# Shaping an antibody Fv against a glutaredoxin domain

The target is a glutaredoxin domain-containing protein from Verrucomicrobiota, possibly one domain of a longer chain. The site centres on its Trp-Cys-Pro-Trp stretch, flanked by polar loops and charged helices.

Target sequence: MKLYLKTWCPWCVAAREWLDMRGFGYELIDVEADRADYDEMIQLSGQSKTPTLVTREGVVLPDFGPEELEIFVARHGLKP

Starting Fv: VH: QVQLVQSGAEVKKPGASVKVSCKASGYTFTKHLLNWMRQAPGQGLEWMGWILPIVDKTTYADKFQGRVTFTLDTSISTAYMELSRLRSDDTAVYYCARVDSSRGDDKLVIDIWGQGTLVTVSS VL: DVVMTQSPLSLPVTLGQPASISCRSSQSLQYIDGNNPLHWYLQKPGQSPQLLIYLASNRFSGVPDRFSGSGSGTDFTLKISRVEAEDVGVYYCMQDKGGPITFGQGTKLEIK

Predicted complex (target, then binder):
């Protein structure tokens, strides 16, 4: 799965730590490093805020905090 | 109303530590980034770092790394800043300040400041 | 760290006259979305700083329309169209583009 983020954003740092602590694998996409990546996130999620998570199956969790991430992982049966 | 109320002025000797409190009211404490700044007498503002209370995640400015600790008591909506190994050039007014947006915002606008806490370090 | 340089550092102004404060950053502040995370604060004597302008040009709620901000990238300006006695204090620019927050040195506005 892909994690679109801004490396300095505290909510993005929290999302990385949440996933790392639980052993999830993900590709880190810094939207500030490449406009095409930022445009891709916007196209997939319909909005411009980070963090945004996209699963291998293309399911999108846009503009999320820790509570939404926990619910999303459980609801979609995502495993490390 | 949104408010940040800080603890009272303190006088410390070099080598001591100080702990400043910042009690929040009028908003959801855990969902807003909280900054700490200081201002030496007659000088400009200096950022010390921030904490995101919902995950207890801290970032310290490099200058203060190793001397400053941010902590929380979310049950009373209160943040703390502790600065150790105090020197005379740590004499300043210390401020806590809130970021306006509560989540997922890439613009970190500070809109509310505490009243400030004077810490004087002298022998 | 991004260095913020203000000019002038001292600004004596006659009541009713315009004032202009410059802020320059050591690197571009512009986000990839076009926004500039450059903000202006006023610290009145004996008070905490208060927000005037956010994202280079947006007036914060309750700020009089005689205050305006402009600029992008590395060069930013705060203007006061007609200075009033209540405008006395120290003005700071501040940036929050990724990494450490940094402030300008401050510009002390006084009535002469």
């Amino acid at each position: 799965m892909k994690l679109y983020l801004k490396t300095w954003c505290p909510w993005c740092v929290a999302a990385r730590e949440w996933l790392d602590m639980r052993g999830f694998g993900y590709e880190l996409i810094d939207v500030e490093a490449d406009r095409a990546d930022y445009d891709e996130m916007i196209q997939l999620s319909g909005q411009s805020k980070t963090p945004t998570l996209v699963t291998r199956e293309g399911v999108v969790l846009p503009d999320f905090g820790p509570e939404e991430l926990e619910i999303f992982v459980a609801r979609h049966g995502l495993k490390p | 109303q949104v408010q940040l109320v800080q603890s009272g002025a303190e006088v410390k000797k070099p080598g001591a530590s100080v702990k400043v409190s910042c009690k929040a009211s009028g908003y959801t404490f855990t969902k807003h980034l909280l900054n700490w700044m200081r201002q030496a007498p007659g000088q400009g503002l200096e950022w010390m770092g921030w904490i995101l209370p919902i995950v207890d995640k801290t970032t310290y400015a490099d200058k203060f790394q190793g001397r400053v600790t941010f902590t929380l008591d979310t049950s009373i909506s209160t943040a703390y800043m502790e600065l150790s190994r105090l020197r005379s050039d740590d004499t300043a007014v210390y401020y806590c300040a809130r970021v306006d947006s509560s989540r997922g915002d890439d613009k970190l606008v500070i809109d509310i400041w505490g009243q400030g806490t004077l810490v004087t370090v002298s022998s | 760290d991004v260095v913020m340089t203000q000019s002038p550092l001292s600004l004596p102004v006659t009541l009713g006259q315009p004032a202009s404060i410059s802020c320059r950053s050591s690197q571009s502040l512009q986000y990839i979305d076009g926004n500039n995370p450059l903000h202006w604060y006023l610290q009145k004597p004996g008070q905490s700083p208060q927000l005037l302008i956010y994202l280079a040009s947006n007036r914060f709620s309750g700020v009089p329309d005689r205050f305006s901000g402009s600029g992008s990238g590395t060069d930013f300006t705060l203007k006061i169209s007609r200075v009033e006695a209540e405008d006395v204090g120290v003005y700071y620019c501040m940036q929050d583009k990724g990494g450490p927050i940094t402030f300008g040195q401050g510009t002390k506005l006084e009535i002469k």

All structures and outcomes here were computed, so statements about binding reflect predicted interface quality, untested by experiment. Binder residues are marked HC (heavy chain) or LC (light chain), and unmarked residues belong to the target. Numbering is sequential along each chain. At each step, a script made substitutions in the baseline, the best design up to that point.

## CDR-H2 and CDR-H3 around the central ridge

At the start, HC Leu33, HC Trp50 and HC Leu52 gathered around target Pro10, while HC Leu108 and LC Tyr31 lay against Trp8.

Step 1 paired HC Leu52→Val with HC Ser102→Met, and computed binding hardly moved. The leucine in CDR-H2 had covered Pro10 and Trp11. The shorter valine reached only Pro10, but HC Leu33 picked up Trp11, perhaps compensating. The methionine in CDR-H3 merely grazed Trp11 and Gly65, adding little over serine. Neither substitution was kept.

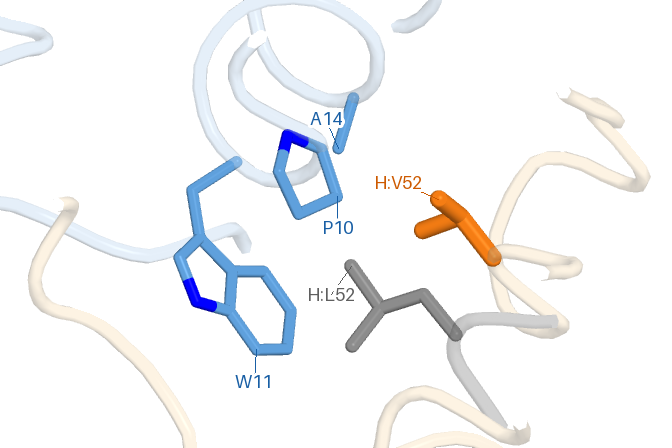
HC Leu52→Val, with the old side chain in gray, the new one in orange, and target Pro10, Trp11 and Ala14 in blue. Throughout, dashed lines are the polar contacts of just the one model drawn; the text goes by what most predictions agree on, which may be fewer bonds.

Step 2, HC Lys57→Ile with HC Arg103→Gln, came out level in the prediction and left the baseline in place. Isoleucine replaced the lysine's salt bridge to Glu17 with packing against Ala14 and Glu17. Glutamine retained the arginine's hydrogen bond to the Asp63 backbone but lost its Trp11 contact and Glu68 salt bridge. Both ion pairs therefore seemed dispensable, as surface pairs competing with water often are.

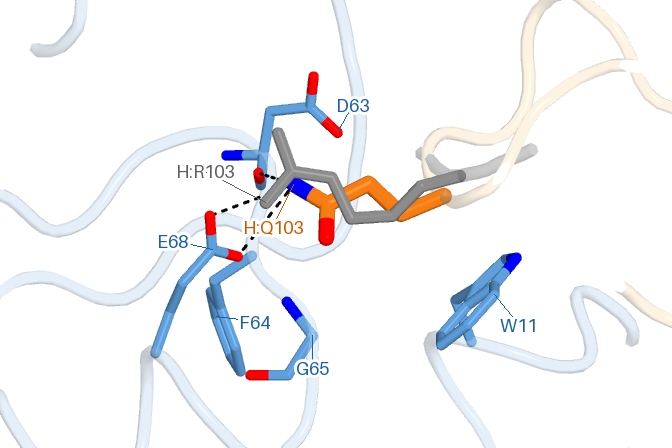
HC Arg103→Gln with target Trp11, Asp63, Phe64, Gly65 and Glu68.

In step 3, HC Leu52→Ser and HC Ser102→Trp were strongly disfavored by the calculation and discarded. The variant could not be placed reliably on the target, so its contacts are unknown. A small polar serine may have left Pro10 and Trp11 poorly covered, or the bulky tryptophan may have crowded CDR-H3.

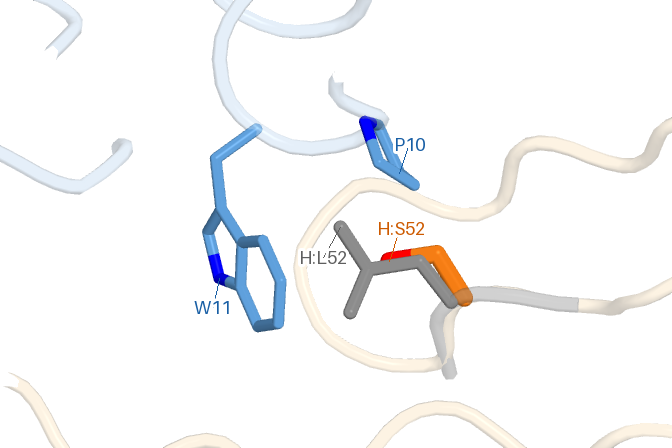
HC Leu52→Ser laid onto the baseline pose, with target Pro10 and Trp11.

Step 4 introduced HC Lys57→Pro and LC Gly99→Pro, with no clear change in predicted binding. The HC proline rested on Val13 and Ala14, giving up the Glu17 salt bridge. The LC proline settled against Trp8, which glycine had only brushed. Nonpolar contact may have balanced the lost ion pair, and the baseline stood.

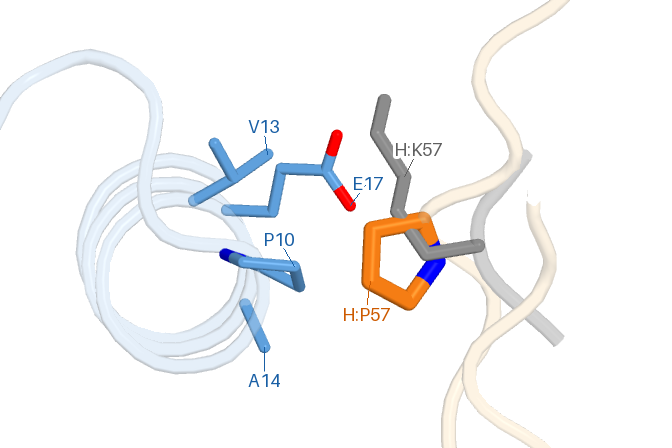
HC Lys57→Pro beside target Pro10, Val13, Ala14 and Glu17.

## The light-chain loops and the Trp8 flank

Step 5, LC Asp33→Asn with LC Lys97→His, came out behind in the prediction and was dropped. The aspartate had only skimmed Tyr38, and the lysine had no lasting contact with the target. The variant gave no trustworthy binding geometry, and those sparse earlier contacts do not explain why.

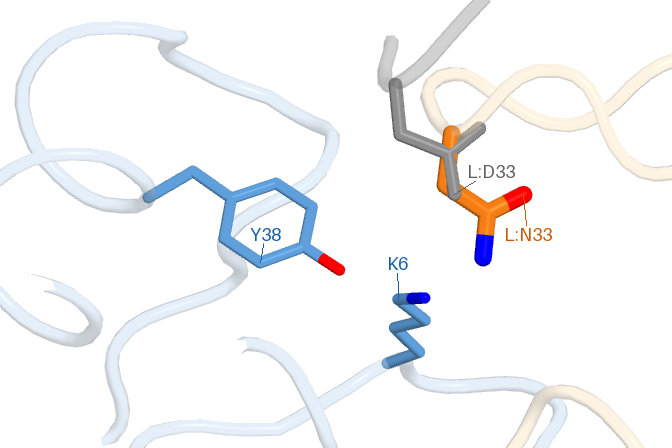
LC Asp33→Asn near target Lys6 and Tyr38.

HC Gly104→Arg and LC Ile32→Leu, in step 6, left computed binding about the same. The new arginine lay against Asp63 and paired with Glu68, but HC Arg103 lost its own bridge to Glu68, so the interaction simply changed hands. The leucine kept isoleucine's contacts with Arg35 and Tyr38 and added Glu32, to which its backbone hydrogen bond moved from Arg35. Neither was retained.

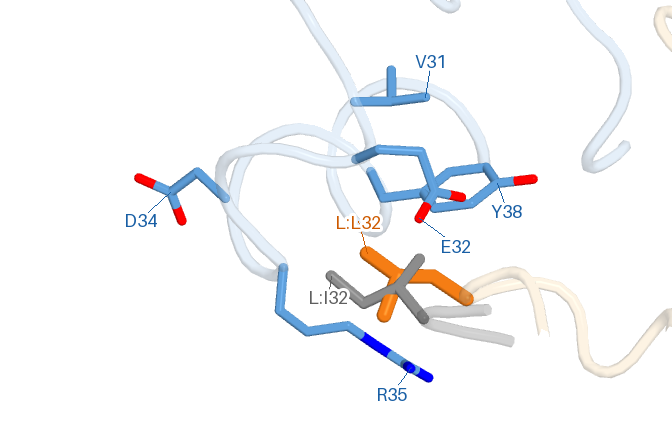
LC Ile32→Leu with target Val31, Glu32, Asp34, Arg35 and Tyr38.

Step 7 combined HC Lys31→Phe with LC Gly98→Phe and was neutral in the calculation. Where lysine had brushed Trp11, the HC phenylalanine leaned on Glu67. The LC ring, despite its size, touched Trp8 as lightly as glycine had. Trp8 gained HC Trp50 but lost HC Leu108 and LC Tyr31, apparently an even exchange, and the baseline remained.

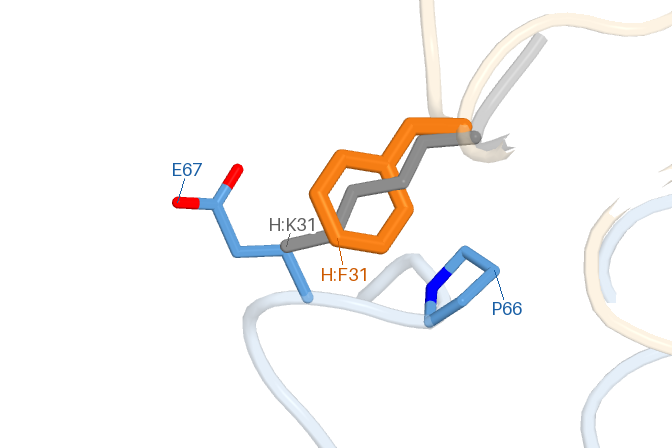
HC Lys31→Phe near target Pro66 and Glu67, with the old binder laid onto the new pose.

For step 8, HC Trp50→Tyr with LC Asp33→Asn, the prediction was roughly a tie, and nothing was carried forward. The smaller tyrosine lost the tryptophan's hold on Pro10, while HC Asp105 gained contact with Lys49. The asparagine made only glancing contacts with Lys6, Glu32 and Tyr38. Its tolerance here suggests that the trouble in step 5 came from LC His97 or from that particular pairing.

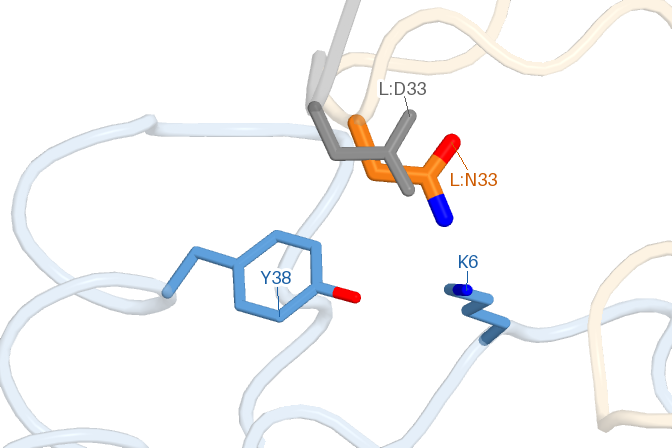
LC Asp33→Asn alongside target Lys6 and Tyr38.

Step 9 brought HC Ser102→Ile and LC Tyr31→Asp, which the calculation neither favored nor disfavored. Isoleucine, like serine, stayed at the fringe of Trp11. Removing the tyrosine ring cost its packing on Trp8, and aspartate scarcely reached Glu32. A new hydrogen bond from LC Asp33 to Tyr38 and a shift of HC Leu108 from Trp8 to Pro10 may have offset this. The baseline was unchanged.

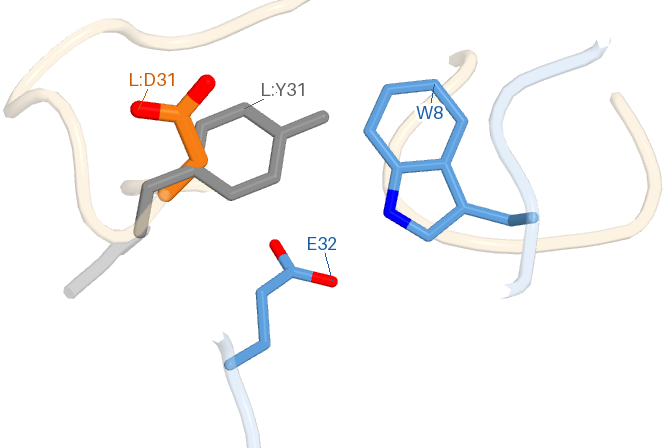
LC Tyr31→Asp with target Trp8 and Glu32.

With HC Val109→Ile and LC Gly98→Lys in step 10, computed binding went up. HC position 109 made no steady target contact before or after, and the lysine, like glycine, only brushed Trp8. The neighbours of Trp8 changed, however: it left HC Leu108 and LC Tyr31 for HC Trp47, HC Trp50 and HC Thr59. Such a largely aromatic pocket suits an indole ring, so the benefit was probably indirect, although neither substitution can be credited alone. Both entered the baseline.

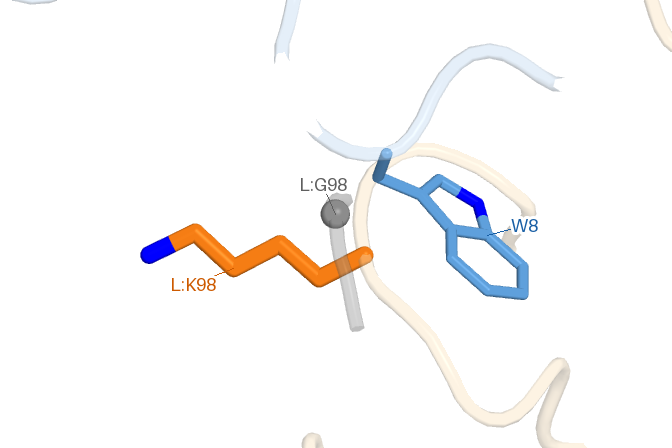
LC Gly98→Lys beside target Trp8.

## CDR-H3 and the target's polar loops

Step 11, HC Ser102→Asp with HC Arg103→Glu, came out even with this new baseline in the prediction and was not kept. The arginine had touched Asp63 and Phe64, bonded to the Asp63 backbone and paired with Glu68. Neither acidic replacement engaged the target, and a salt bridge from HC Lys31 to Glu67 also disappeared. That even charge reversal was tolerated suggests the arginine contributed little overall.

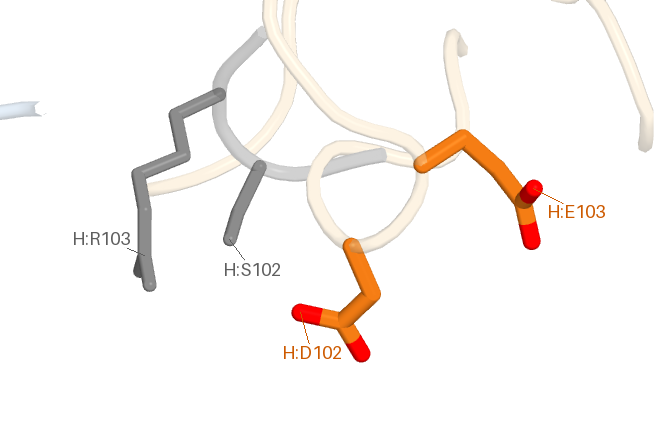
HC Arg103→Glu and HC Ser102→Asp, with the old binder laid onto the new pose and no target residue close enough to draw.

In step 12, HC Ser102→Asn and HC Asp105→Glu were predicted to destabilize the complex and were rejected. Asparagine grazed Trp11 just as serine had. The aspartate had nestled among Lys6, Cys9, Lys49 and Thr50, hydrogen bonding to the threonine's backbone and side chain. Glutamate kept only the Lys6 salt bridge, and LC Asp33 lost its hydrogen bond to Ser48. The charge was the same, so the extra methylene plausibly spoiled the fit.

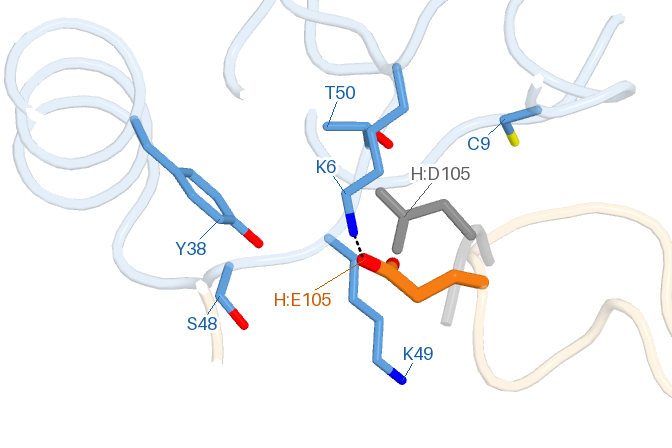
HC Asp105→Glu with target Lys6, Cys9, Tyr38, Ser48, Lys49 and Thr50.

Step 13 joined HC Arg103→Glu to HC Asp105→Ser, and computed binding held steady. Glutamate lost the arginine's contacts and only skimmed Lys49. Serine left the aspartate's niche to touch Trp11 and hydrogen bond to Asp63, while HC Asp106 took over the Lys6 salt bridge. The loop apparently could rearrange around a small polar residue and recover what it had lost. The baseline stayed.

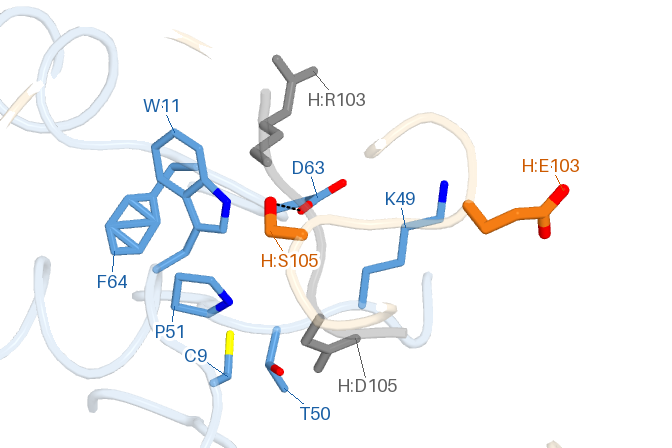
HC Asp105→Ser and HC Arg103→Glu with target Cys9, Trp11, Lys49, Thr50, Pro51, Asp63 and Phe64.

Step 14, HC Leu52→Tyr with HC Leu108→Val, was disfavored by the calculation and set aside. Tyrosine extended the leucine's Trp11 contact to Ala14 and Pro66, and valine kept the Pro10 contact. Meanwhile HC Asp105 let go of Lys6 and Cys9, as HC Asp106 engaged Lys6 and Thr50. The larger ring or shorter valine may have disturbed CDR-H3, but the contacts give no clear cause.

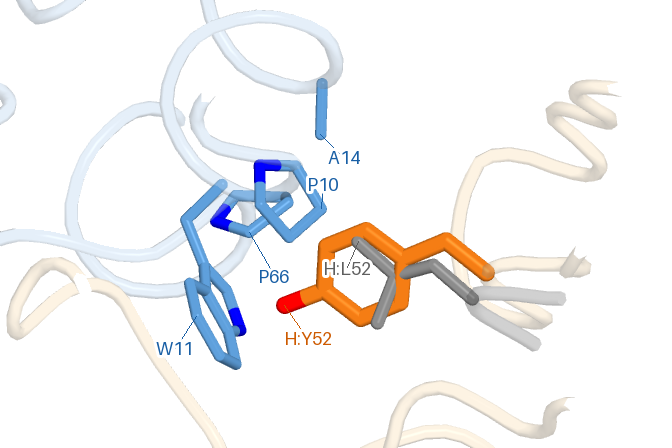
HC Leu52→Tyr among target Pro10, Trp11, Ala14 and Pro66.

HC Asp56→Ser and HC Arg103→Ile, in step 15, came out ahead in the prediction. HC position 56 had no stable target contact in either form, and isoleucine gave up all of the arginine's. Elsewhere in CDR-H3, HC Lys107 now lay against Trp11 and bonded to the Thr50 backbone, while HC Asp105 hydrogen bonded to Ser48. These gains near the centre may have outweighed peripheral losses at Val13, Ala14 and Glu67. Removing the arginine had not helped in earlier pairings, so that alone is an unlikely explanation. Both substitutions were carried forward.

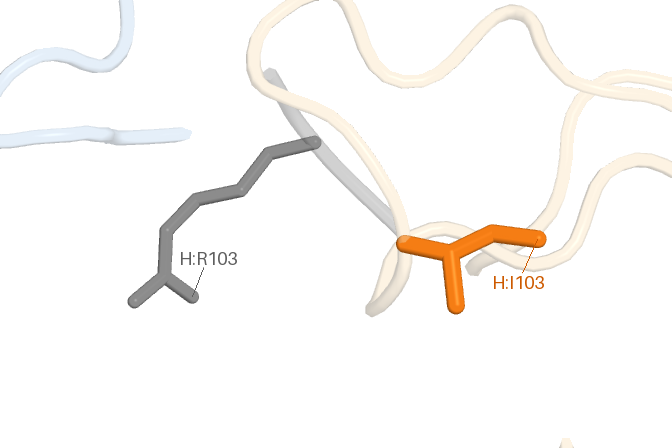
HC Arg103→Ile, with the old binder laid onto the new pose and no target residue within drawing range.

## Where CDR-H3 meets the light chain

Step 16 made HC Lys107→Phe and LC Ile32→Ser, and computed binding fell sharply. The lysine had combined Trp11 packing, the Thr50 hydrogen bond and a salt bridge to Asp63, whereas phenylalanine held on to nothing. The isoleucine had spread across Glu32, Asp34, Arg35 and Tyr38, but serine offered only hydrogen bonds to Glu32. Separate anchors thus seemed to weaken together, in unknown proportions. The pair was discarded.

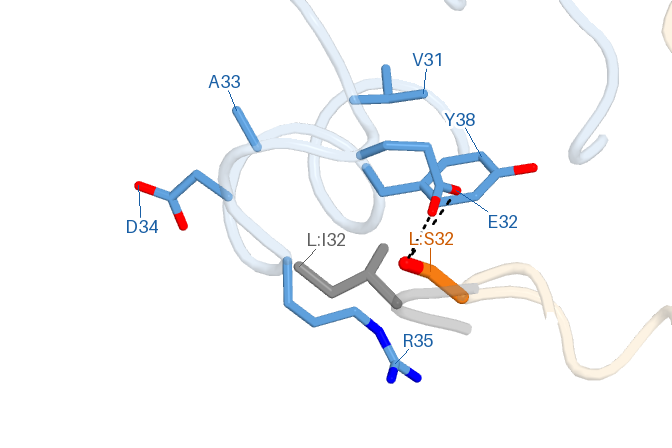
LC Ile32→Ser with target Val31, Glu32, Ala33, Asp34, Arg35 and Tyr38.

In step 17, HC Asp105→Gln with LC Lys97→Glu came out behind in the prediction and was not retained. Glutamine abandoned the aspartate's partners, Ser48 and Lys49, for Trp11. Where lysine had merely brushed Trp8, glutamate made backbone hydrogen bonds to Lys6 and Trp8 and paired with Lys6, but it also sat close to the like-charged Glu32. That repulsion may have contributed, along with LC Ile32 losing Glu32 and HC Trp47 losing Trp8.

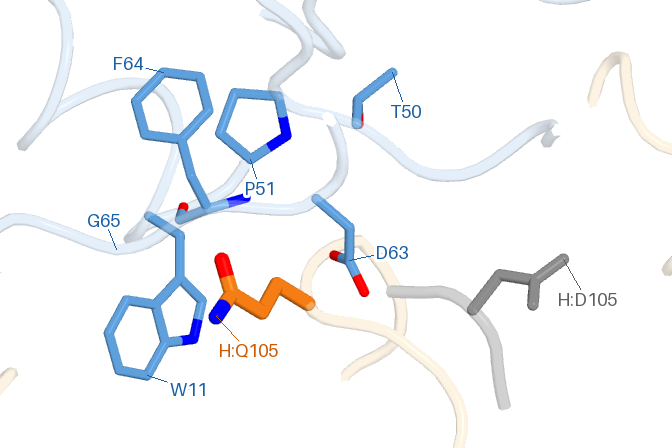
HC Asp105→Gln near target Trp11, Thr50, Pro51, Asp63, Phe64 and Gly65, with the old binder laid onto the new pose.

Step 18, HC Leu108→Phe with LC Lys98→Asn, was predicted to destabilize the complex greatly and was dropped. Phenylalanine kept the leucine's Pro10 contact and added Cys9, asparagine grazed Trp8 as lysine had, and LC Tyr31 gained Lys6. These contacts do not account for so large a decline, though a rigid ring at the centre of the interface might have caused crowding.

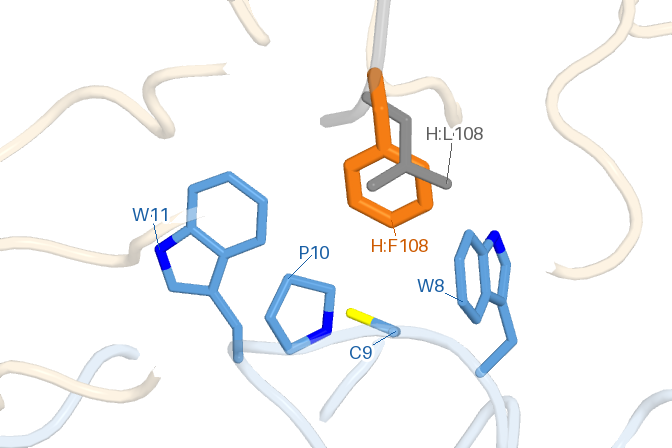
HC Leu108→Phe against target Trp8, Cys9, Pro10 and Trp11.

## The whole interface

The best design was the one from step 15, which came out far ahead of the start in the prediction and had a confidently modelled interface. It carried HC Asp56→Ser, HC Arg103→Ile, HC Val109→Ile and LC Gly98→Lys. None of these made firm target contact, so they probably acted by repositioning other residues.

Final Fv: VH: QVQLVQSGAEVKKPGASVKVSCKASGYTFTKHLLNWMRQAPGQGLEWMGWILPIVSKTTYADKFQGRVTFTLDTSISTAYMELSRLRSDDTAVYYCARVDSSIGDDKLIIDIWGQGTLVTVSS VL: DVVMTQSPLSLPVTLGQPASISCRSSQSLQYIDGNNPLHWYLQKPGQSPQLLIYLASNRFSGVPDRFSGSGSGTDFTLKISRVEAEDVGVYYCMQDKKGPITFGQGTKLEIK

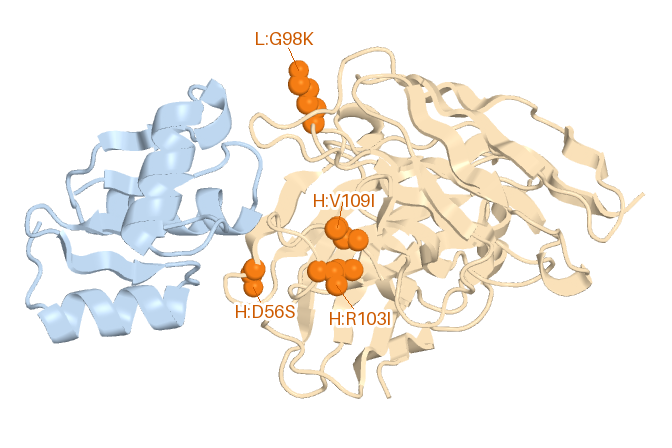
The final complex, with the target in pale blue, the binder in pale orange and side chains that differ from the start as orange spheres.

The predictions favored a nonpolar, partly aromatic cradle for the target's central ridge. HC Trp47 and HC Trp50 held Trp8, while HC Leu33, HC Trp50, HC Leu52 and HC Leu108 surrounded Pro10. HC Ile54 and HC Val55 extended that surface to Pro66.

Around this core, they favored a long cationic side chain at HC 107 to span Trp11, Thr50 and Asp63, and a short polar one, Asp or Ser, at HC 105. LC 32 suited a branched aliphatic residue, Ile or Leu, against Arg35 and Tyr38. The outer salt bridges to Glu17 and Glu68 appeared optional.

Because substitutions came in pairs, the cautions are tentative. The calculation disfavored designs with Ser or Tyr at HC 52, Glu or Gln at HC 105, Phe at HC 107, Val or Phe at HC 108, Ser at LC 32, or His or Glu at LC 97. Added bulk at the centre brought no predicted gain, and the favored designs were those that seemed to seat existing side chains better around Trp8 and Trp11.